Nanobody edits at a tryptophan-bearing site of L-fucose mutarotase

A tryptophan on a helix marks the chosen site on this L-fucose mutarotase from Acidobacteriota. Around it lie charged helical side chains, a hydrophobic patch and a loop containing proline and glycine. The binder is a 115-residue nanobody. All structures and binding effects here are computed, and none is measured.

Target sequence: MKKSAPKKSRVSKKNKRYCLTLDLKNDPKLIAEYKKYHEKIWPEITRSITGSGIVDLEIYLLGTRMFMIMEVNGKFSFEAKSKADESNPKVQEWEQLMWKFQQPLPQAKPGQKWMLMDRIFKLES

Starting nanobody: QVQLVESGGALVQPGGSLRLSCAASGFTSNYYSPRWYRQAPGKEREWVAGMRAQFGVISYEDSVKGRFTISRDDARNTVYLQMNSLKPEDTAVYYCNVLGEGNYWGQGTQVTVSS

The two are predicted to dock like this:
């Protein structure tokens, strides 16, 4: 029953990377509470993230400015994630909670929060 | 006080079009995710379309994609649902929903598609 593993070609499709930004409200108590929620996020949120094809996700904070970097595999699309979230009550509950802390950027249109950033430089090999 | 008021529901024949409106008032900020839901008799309320704040995407339930369009007019603080090529299965009460710091619902507007 054992079979040698097929040899991997070096031509594997790489995961895609997306970078996004968003602010927190400028209130130290709210910032501290936001950080605490991210020390152990709800398991349902973790499952939603990983189930959508996001293989890694980190959020960084400097002052009130946040930076999210996430890597996604071929399963992921923003549209598919959005549709799944709309049918997930726990994601909607988490999103409602996050509005307490989050502050849209000045350039955000109504209803926009996390905004995609343009890549303006990539070091070539 | 936050209020959502839907309008534009009507009786139409199959293949017809309608535009639903949802007038929003009482919000202290524009930071919200507008959505449309519908509920047919004897069925659970189902999501139809949304302008999701996370990642800035518009999305639709598969059965309405290509026929329905969600939009907003920020100057009027109004959300729209343009419904084209209507089918009898689109018959439902349509609800505007806004998710922000609260989860707010309108009263609904009846759409009936019947020959």
């Amino acid at each position: 029953m054992k079979k040698s593993a097929p040899k991997k070609s070096r031509v594997s499709k790489k995961n895609k990377r997306y970078c996004l930004t968003l602010d927190l409200k400028n209130d130290p108590k709210l910032i501290a509470e936001y950080k605490k929620y991210h020390e152990k996020i709800w398991p349902e949120i973790t499952r939603s993230i990983t189930g959508s094809g996001i293989v890694d996700l980190e959020i960084y904070l400097l002052g009130t400015r946040m930076f999210m970097i996430m890597e996604v595999n071929g399963k992921f699309s923003f549209e598919a994630k959005s549709k799944a979230d709309e049918s997930n009550p726990k994601v909607q509950e988490w999103e409602q909670l996050m509005w307490k802390f989050q502050q849209p950027l000045p350039q955000a249109k109504p209803g926009q929060k996390w905004m995609l950033m343009d890549r303006i430089f990539k070091l070539e090999s | 006080q936050v209020q959502l008021v839907e309008s534009g529901g009507a009786l139409v024949q199959p293949g017809g079009s309608l535009r639903l409106s949802c007038a929003a008032s009482g919000f202290t900020s524009n930071y919200y995710s507008p959505r449309w839901y519908r509920q047919a008799p004897g069925k659970e309320r189902e999501w139809v379309a949304g302008m999701r704040a996370q990642f800035g995407v518009i999305s639709y339930e598969d059965s309405v994609k290509g026929r329905f369009t969600i939009s907003r007019d920020d100057a009027r603080n109004t959300v729209y649902l343009q419904m084209n090529s209507l089918k009898p299965e689109d018959t439902a009460v349509y609800y505007c929903n806004v998710l922000g710091e609260g989860n707010y619902w309108g009263q609904g507007t009846q759409v009936t598609v019947s020959s």

Numbering runs sequentially along each chain and follows no antibody scheme. Each candidate is made from the running best, initially the starting nanobody, and compared with it. Edits always refer to the binder.

Candidate 1. G100E+N103G changes CDR3, where Gly100 grazes target Gln96 and Trp99, and Asn103 grazes Gln96. The predicted interaction with the target suffers badly, and no reliable pose emerges. Glycine may supply a backbone shape or close approach that glutamate cannot, although either edit could be responsible.

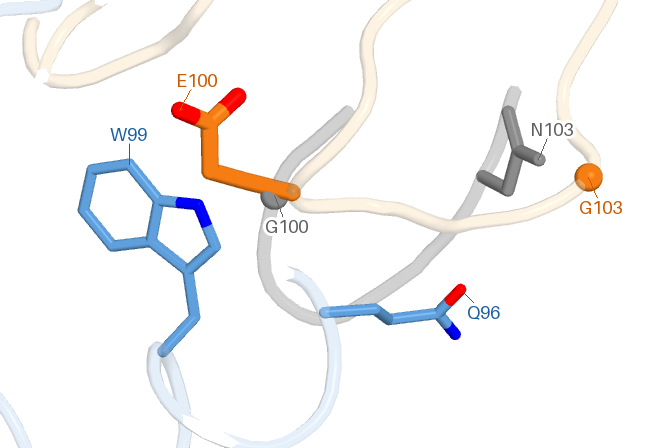
G100E+N103G is overlaid on the earlier pose near Gln96 and Trp99, with old side chains gray, new ones orange and target residues blue. Throughout, dashed lines are the polar contacts of just the one model drawn; a bond that most other predictions lack is treated as absent in the text.

Candidate 2. R35Y+A53M+E101N replaces Arg35, which pairs with target Glu86 and hydrogen-bonds to Gln92; Ala53, whose backbone bonds to target Gly111 and Lys113; and Glu101, which pairs with target Lys25. The edits appear to impair predicted binding severely, leaving the pose uncertain. Neutral residues cannot keep the salt bridges, and methionine may crowd the target loop.

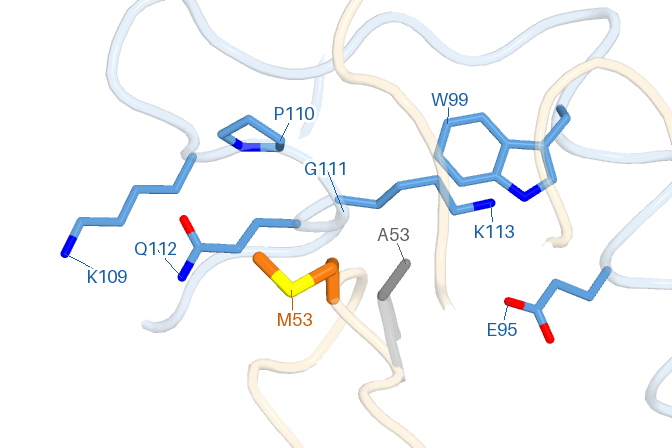
A53M is overlaid on the earlier pose beside target Glu95, Trp99 and Lys109 through Lys113.

Candidate 3. S59D+E101W alters CDR2 Ser59, hydrogen-bonded to target Ser82, and Glu101, which meets target Lys25 and Trp99. The takeaway is that predicted binding deteriorates sharply, with no dependable placement. Tryptophan gives up the charge pairing, while aspartate brings negative charge toward a helix already rich in acids; either may matter.

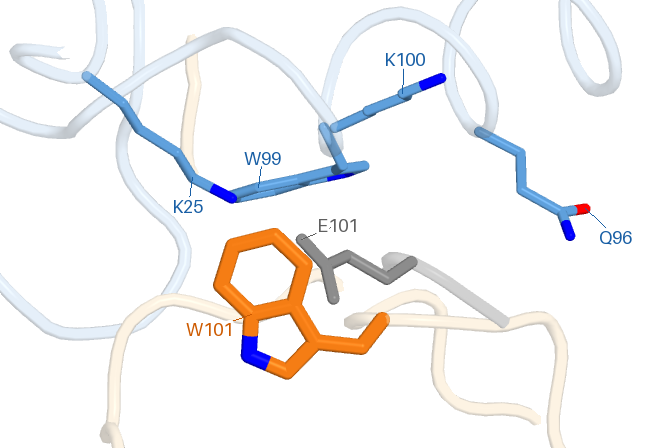
E101W is overlaid on the earlier pose near target Lys25, Gln96, Trp99 and Lys100.

Candidate 4. Q54W+V57E+G102F changes Gln54, which rests against target Glu95; Val57, against target Phe78 and Ser82; and Gly102, at the fringe of target Gln96. The modelled interaction suffers heavily, and the complex is poorly defined. A charge beside Phe78 and a bulky ring in place of polar Gln54 are both plausible liabilities.

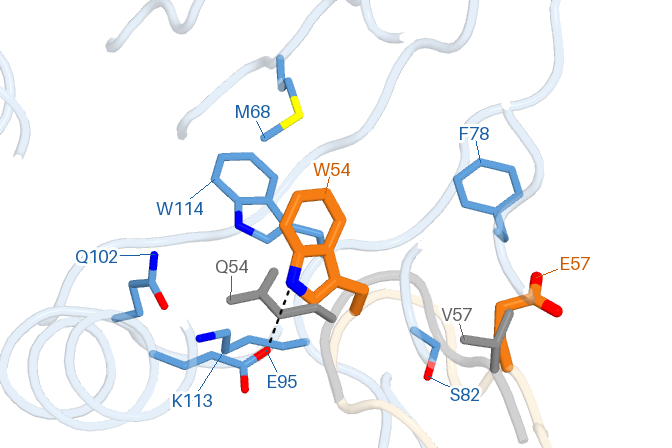
Q54W+V57E is shown with target residues including Phe78, Ser82, Glu95 and Lys113.

Candidate 5. F55M+N103L replaces CDR2 Phe55, nestled against target Leu20 and Phe78, and the peripheral Asn103. The pair appears to impair computed binding greatly, and no trustworthy pose results. Methionine is hydrophobic but flexible, and may fit this patch less well than a flat ring.

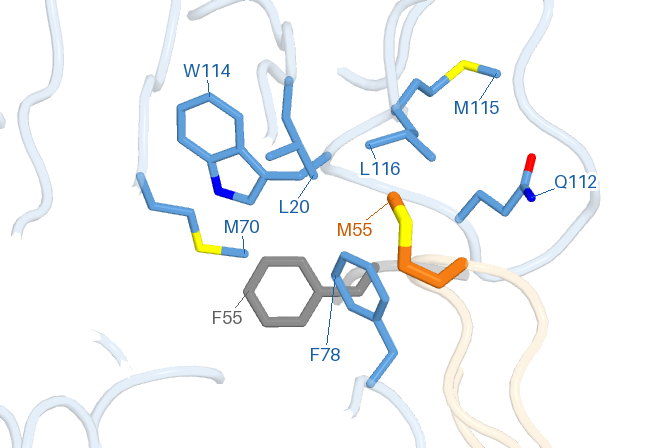
F55M is shown with target residues including Leu20, Met70, Phe78 and Trp114.

Candidate 6. F55L+N103T revisits the same ring beside target Leu20 and Phe78, and the same asparagine near target Gln96. Predicted binding deteriorates steeply, again without a settled pose. Hydrophobicity alone seems insufficient at position 55, though the accompanying changes at 103 prevent a clean attribution.

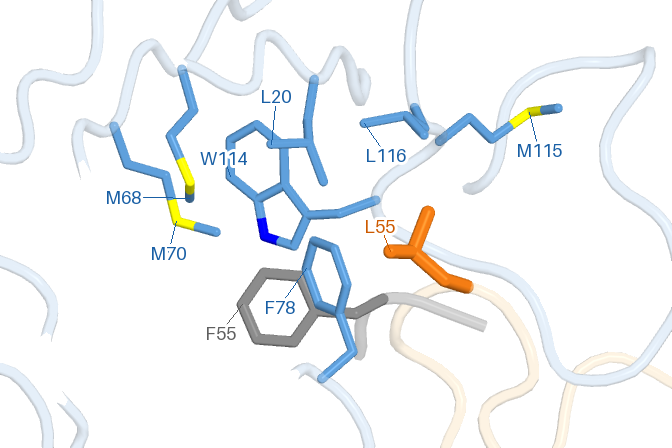
F55L is shown with target residues including Leu20, Met68, Met70 and Phe78.

Candidate 7. Y31N+F55W changes CDR1 Tyr31, which lies against target Trp99 and Pro104, and Phe55 in the hydrophobic patch. The predicted interaction benefits, and this becomes the running best. Trp55 retains Leu20 and Phe78 and reaches target Lys81. Asn31 keeps only Trp99, and binder Ala53 loses its backbone bond to target Gly111. The larger ring may fill the patch better, but its effect is not isolated.

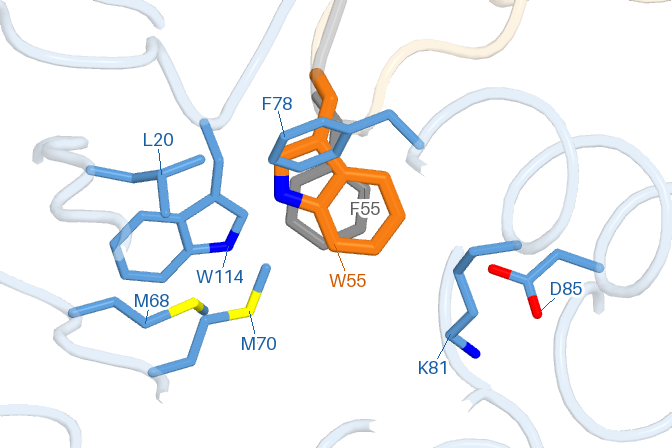
F55W is shown with target residues including Leu20, Met70, Phe78, Lys81 and Asp85.

Candidate 8. N30Y+P34M+R52S replaces Asn30, against target Pro110; Pro34, without a stable target contact; and Arg52, which forms salt bridges with target Asp85 and Glu95. The edits appear to improve predicted binding and are carried forward. Tyr30 keeps Pro110 and adds a backbone bond to target Gly111, Met34 makes no stable contact, and Ser52 only brushes the surface. Binder Asn31 leaves target Trp99 and hydrogen-bonds to the backbone of Lys109 and Gln112, while binder Ala53 and Arg72 lose some loop contact. A better seating of CDR1 may outweigh the lost salt bridges.

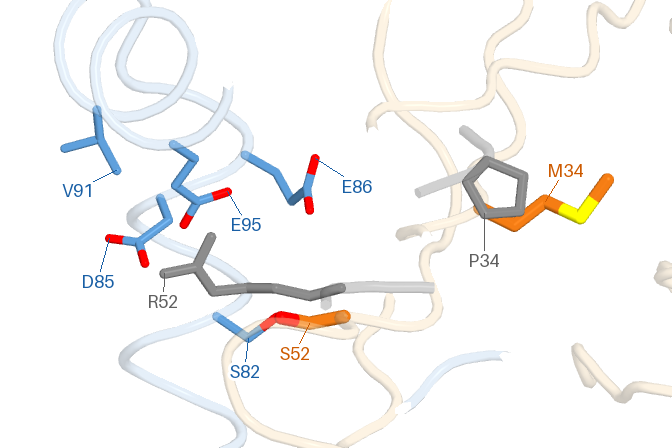
R52S+P34M is shown with target Ser82, Asp85, Glu86, Val91 and Glu95.

Candidate 9. Y30S+E101Q alters Tyr30, at target Pro110 and Gly111, and Glu101, at target Lys25 and Trp99. The takeaway is that computed binding deteriorates, so the running best stands. Ser30 preserves the tyrosine's contacts, but Gln101 merely skims the target, and binder Trp55 trades target Met70 for Leu20. Since glutamine resembles glutamate in size, the missing charge is the likelier cause.

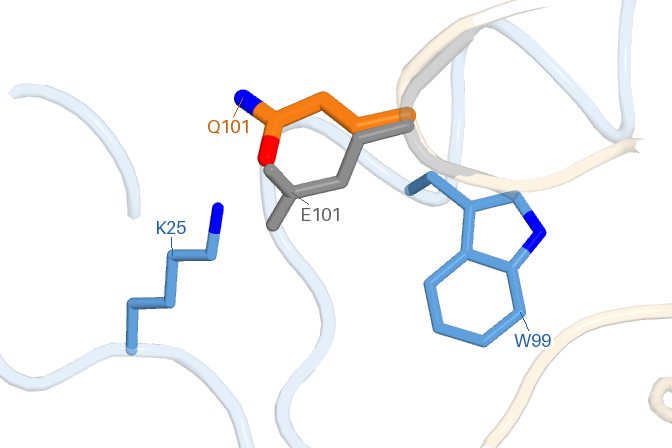
E101Q is shown with target Lys25 and Trp99.

Candidate 10. I58K+L99W+G100T changes Ile58, marginally near target Glu79; Leu99, against target Gln96; and Gly100 beside it. The modelled interaction suffers greatly. The new binder tryptophan contacts target Gln92 and Gln96 and hydrogen-bonds to the latter, while Lys58 and Thr100 stay marginal and binder Trp55 loses target Met70. These contacts do not explain so large a drop; strain from replacing glycine is one possibility.

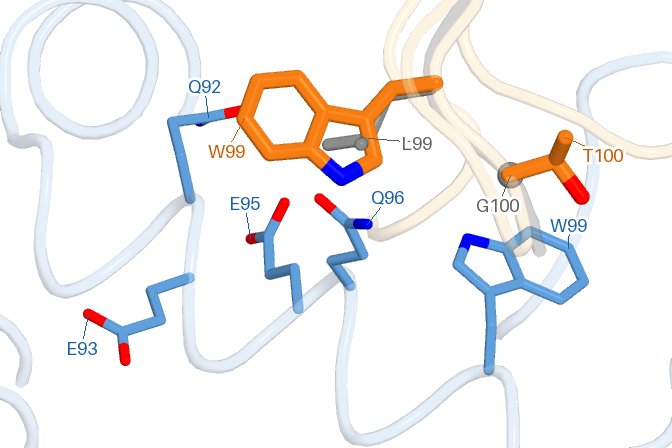
L99W+G100T is shown with target Gln92, Glu93, Glu95, Gln96 and Trp99.

Candidate 11. R35K+Q54T+N103G replaces Arg35, engaged with target Glu86 and Gln92; Gln54, against target Glu95 and now hydrogen-bonded to Lys113; and the peripheral Asn103. The set appears to impair predicted binding severely and yields no credible pose. Lysine keeps the charge but lacks arginine's broad hydrogen-bonding group, and threonine may be too short to replace glutamine.

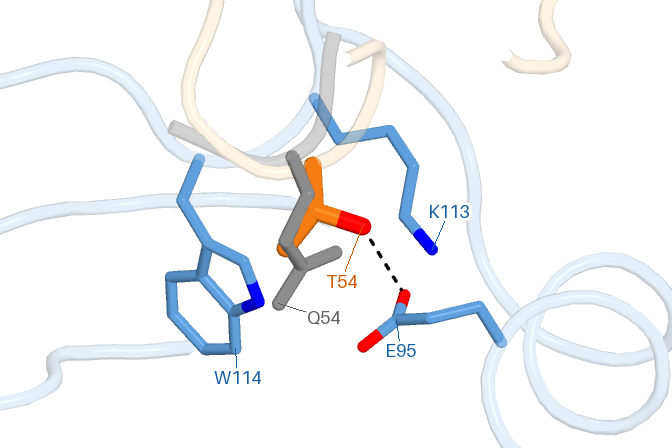
Q54T is shown with target Glu95, Lys113 and Trp114.

Candidate 12. G100L+G102K puts side chains on CDR3 glycines that lightly touch target Gln96. Expected binding deteriorates sharply. Neither new residue gains a firm contact, and the intervening Glu101 loses its salt bridge to target Lys25 while gaining a backbone bond to Gln96. The edits may reshape CDR3, or the new lysine may compete for the glutamate.

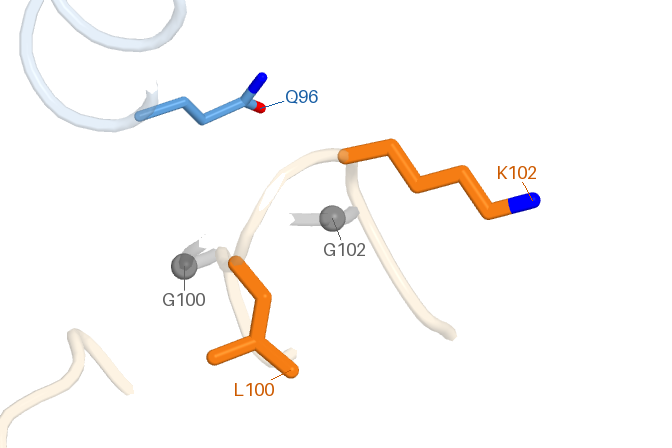
G100L+G102K is shown near target Gln96, with the old binder overlaid on the new pose.

Candidate 13. Y32Q+G102H changes CDR1 Tyr32, which grazes target Trp99 and Gly111, and Gly102, which grazes target Gln96. The predicted interaction benefits, giving a new running best. Gln32 settles against Trp99. His102 remains peripheral, but neighboring Glu101 keeps its salt bridge and adds a backbone bond to target Gln96 and contact with Lys100. The slimmer glutamine may fit beside the indole more easily, and histidine may help position CDR3.

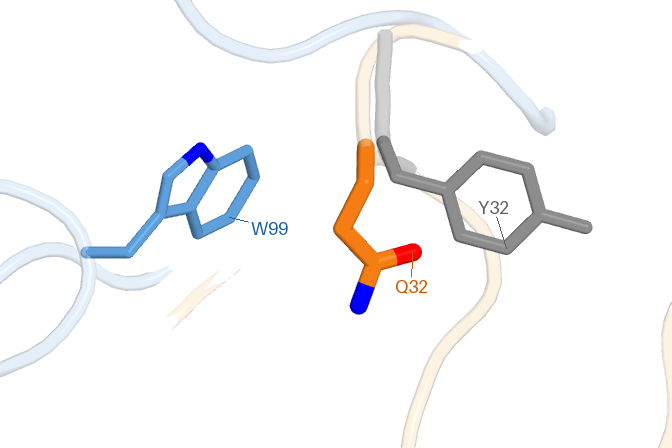
Y32Q is shown with target Trp99.

Candidate 14. Q32Y+Q54S restores tyrosine where Gln32 meets target Trp99, and shortens Gln54, which meets target Glu95 and Lys113. The pair appears to impair modelled binding greatly. Tyr32 only skims target Pro110 and Gly111, and Ser54 hydrogen-bonds to Glu95 but loses Lys113. Binder Asn31 also loses its bonds to the target backbone, suggesting that the grip on the loop depends on several residues together.

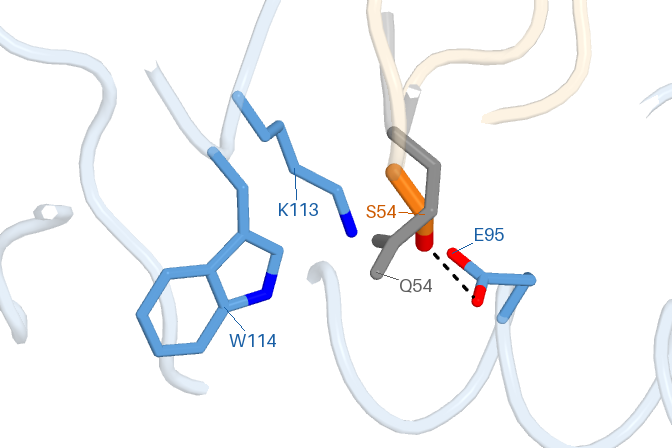
Q54S is shown with target Glu95, Lys113 and Trp114.

Candidate 15. N31P+A53G+Q54G changes residues facing the target loop: Asn31 bonds to the backbone of Lys109 and Gln112, and Ala53 and Gln54 bond to Lys113. The takeaway is that predicted binding deteriorates steeply, with the pose unresolved. Proline cannot donate hydrogen bonds, and adjacent glycines probably loosen CDR2.

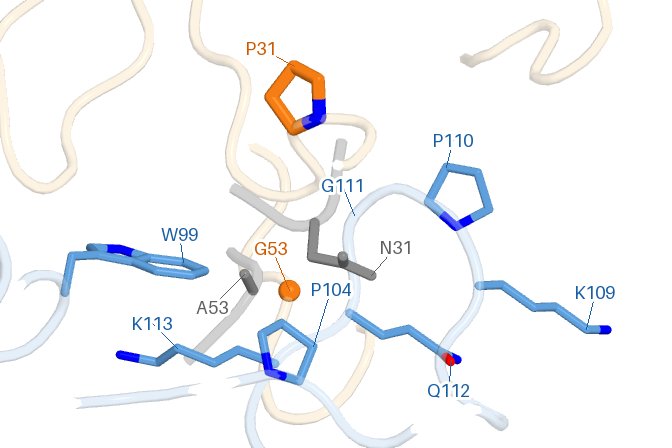
N31P+A53G is overlaid on the earlier pose beside target Trp99, Pro104 and Lys109 through Lys113.

Candidate 16. Y30W+V57A+N103D replaces Tyr30, backbone-bonded to target Gly111; Val57, against target Phe78; and Asn103, near target Gln96. The computed interaction is essentially unaffected, and the running best is retained. Trp30 keeps the backbone bond and touches target Pro110, Ala57 still meets Phe78, and Asp103 stays marginal, though binder Trp55 loses target Ser82. These positions seem to tolerate edits of similar character.

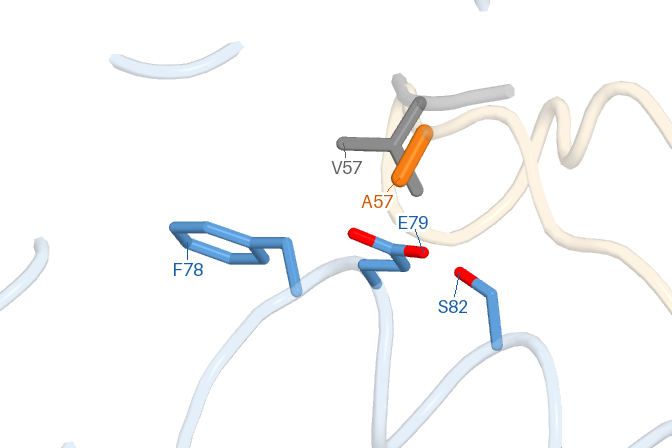
V57A is shown with target Phe78, Glu79 and Ser82.

Candidate 17. G100I+N103F alters Gly100, close to target Gln96 and Trp99, and Asn103, close to Gln96. The edits appear to impair predicted binding severely, and no reliable pose is found. Branched isoleucine may prevent the conformation that glycine allows, although the phenylalanine could also contribute.

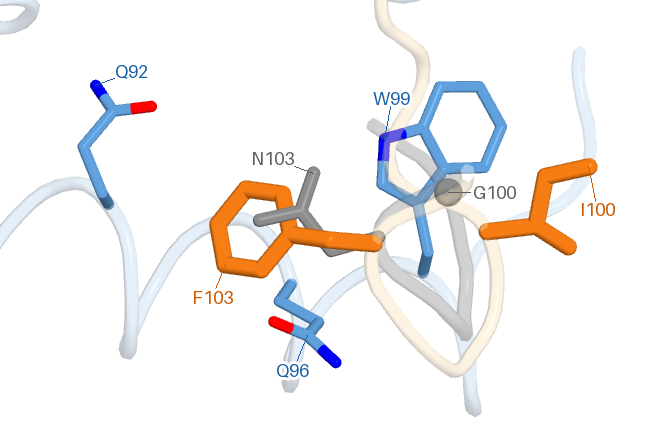
N103F+G100I is overlaid on the earlier pose near target Gln92, Gln96 and Trp99.

The overall best is candidate 13, which carries N30Y+Y31N+Y32Q+P34M+R52S+F55W+G102H. Its predicted binding is far better than that of the start, and its interface is modelled with confidence.

Final nanobody: QVQLVESGGALVQPGGSLRLSCAASGFTSYNQSMRWYRQAPGKEREWVAGMSAQWGVISYEDSVKGRFTISRDDARNTVYLQMNSLKPEDTAVYYCNVLGEHNYWGQGTQVTVSS

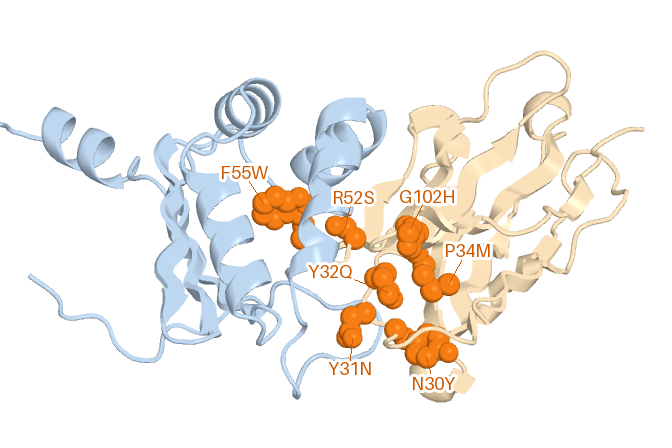
The final complex shows the target in pale blue and the binder in pale orange, with side chains that differ from the start as orange spheres.

The predictions favor a large aromatic residue at binder position 55, where tryptophan contacts target Met70, Phe78, Lys81 and Ser82 and hydrogen-bonds to Asp85. A small nonpolar residue at 57 suits the neighboring surface of Phe78. Along the target loop from Lys109 to Lys113, they favor hydrogen bonds from binder Asn31, Gln54 and the backbone at 30 and 53, with Gln32 resting on target Trp99.

The favored designs also keep binder Arg35 paired with target Glu86, and binder Glu101 with target Lys25. Binder Trp47, Ser59, Asp62 and Lys65 hold the target helix spanning Glu79 to Glu86 throughout the improvements. The salt bridges of binder Arg52, by contrast, appear dispensable.

Because every candidate combines edits, the cautions are inferences. The predictions argue against replacing binder Gly100, neutralizing Glu101, substituting Arg35 or Gln54, or placing an aliphatic residue at 55. They favor a binder that fills the hydrophobic patch, bonds to the loop backbone and keeps CDR3 compact beside the target's tryptophan.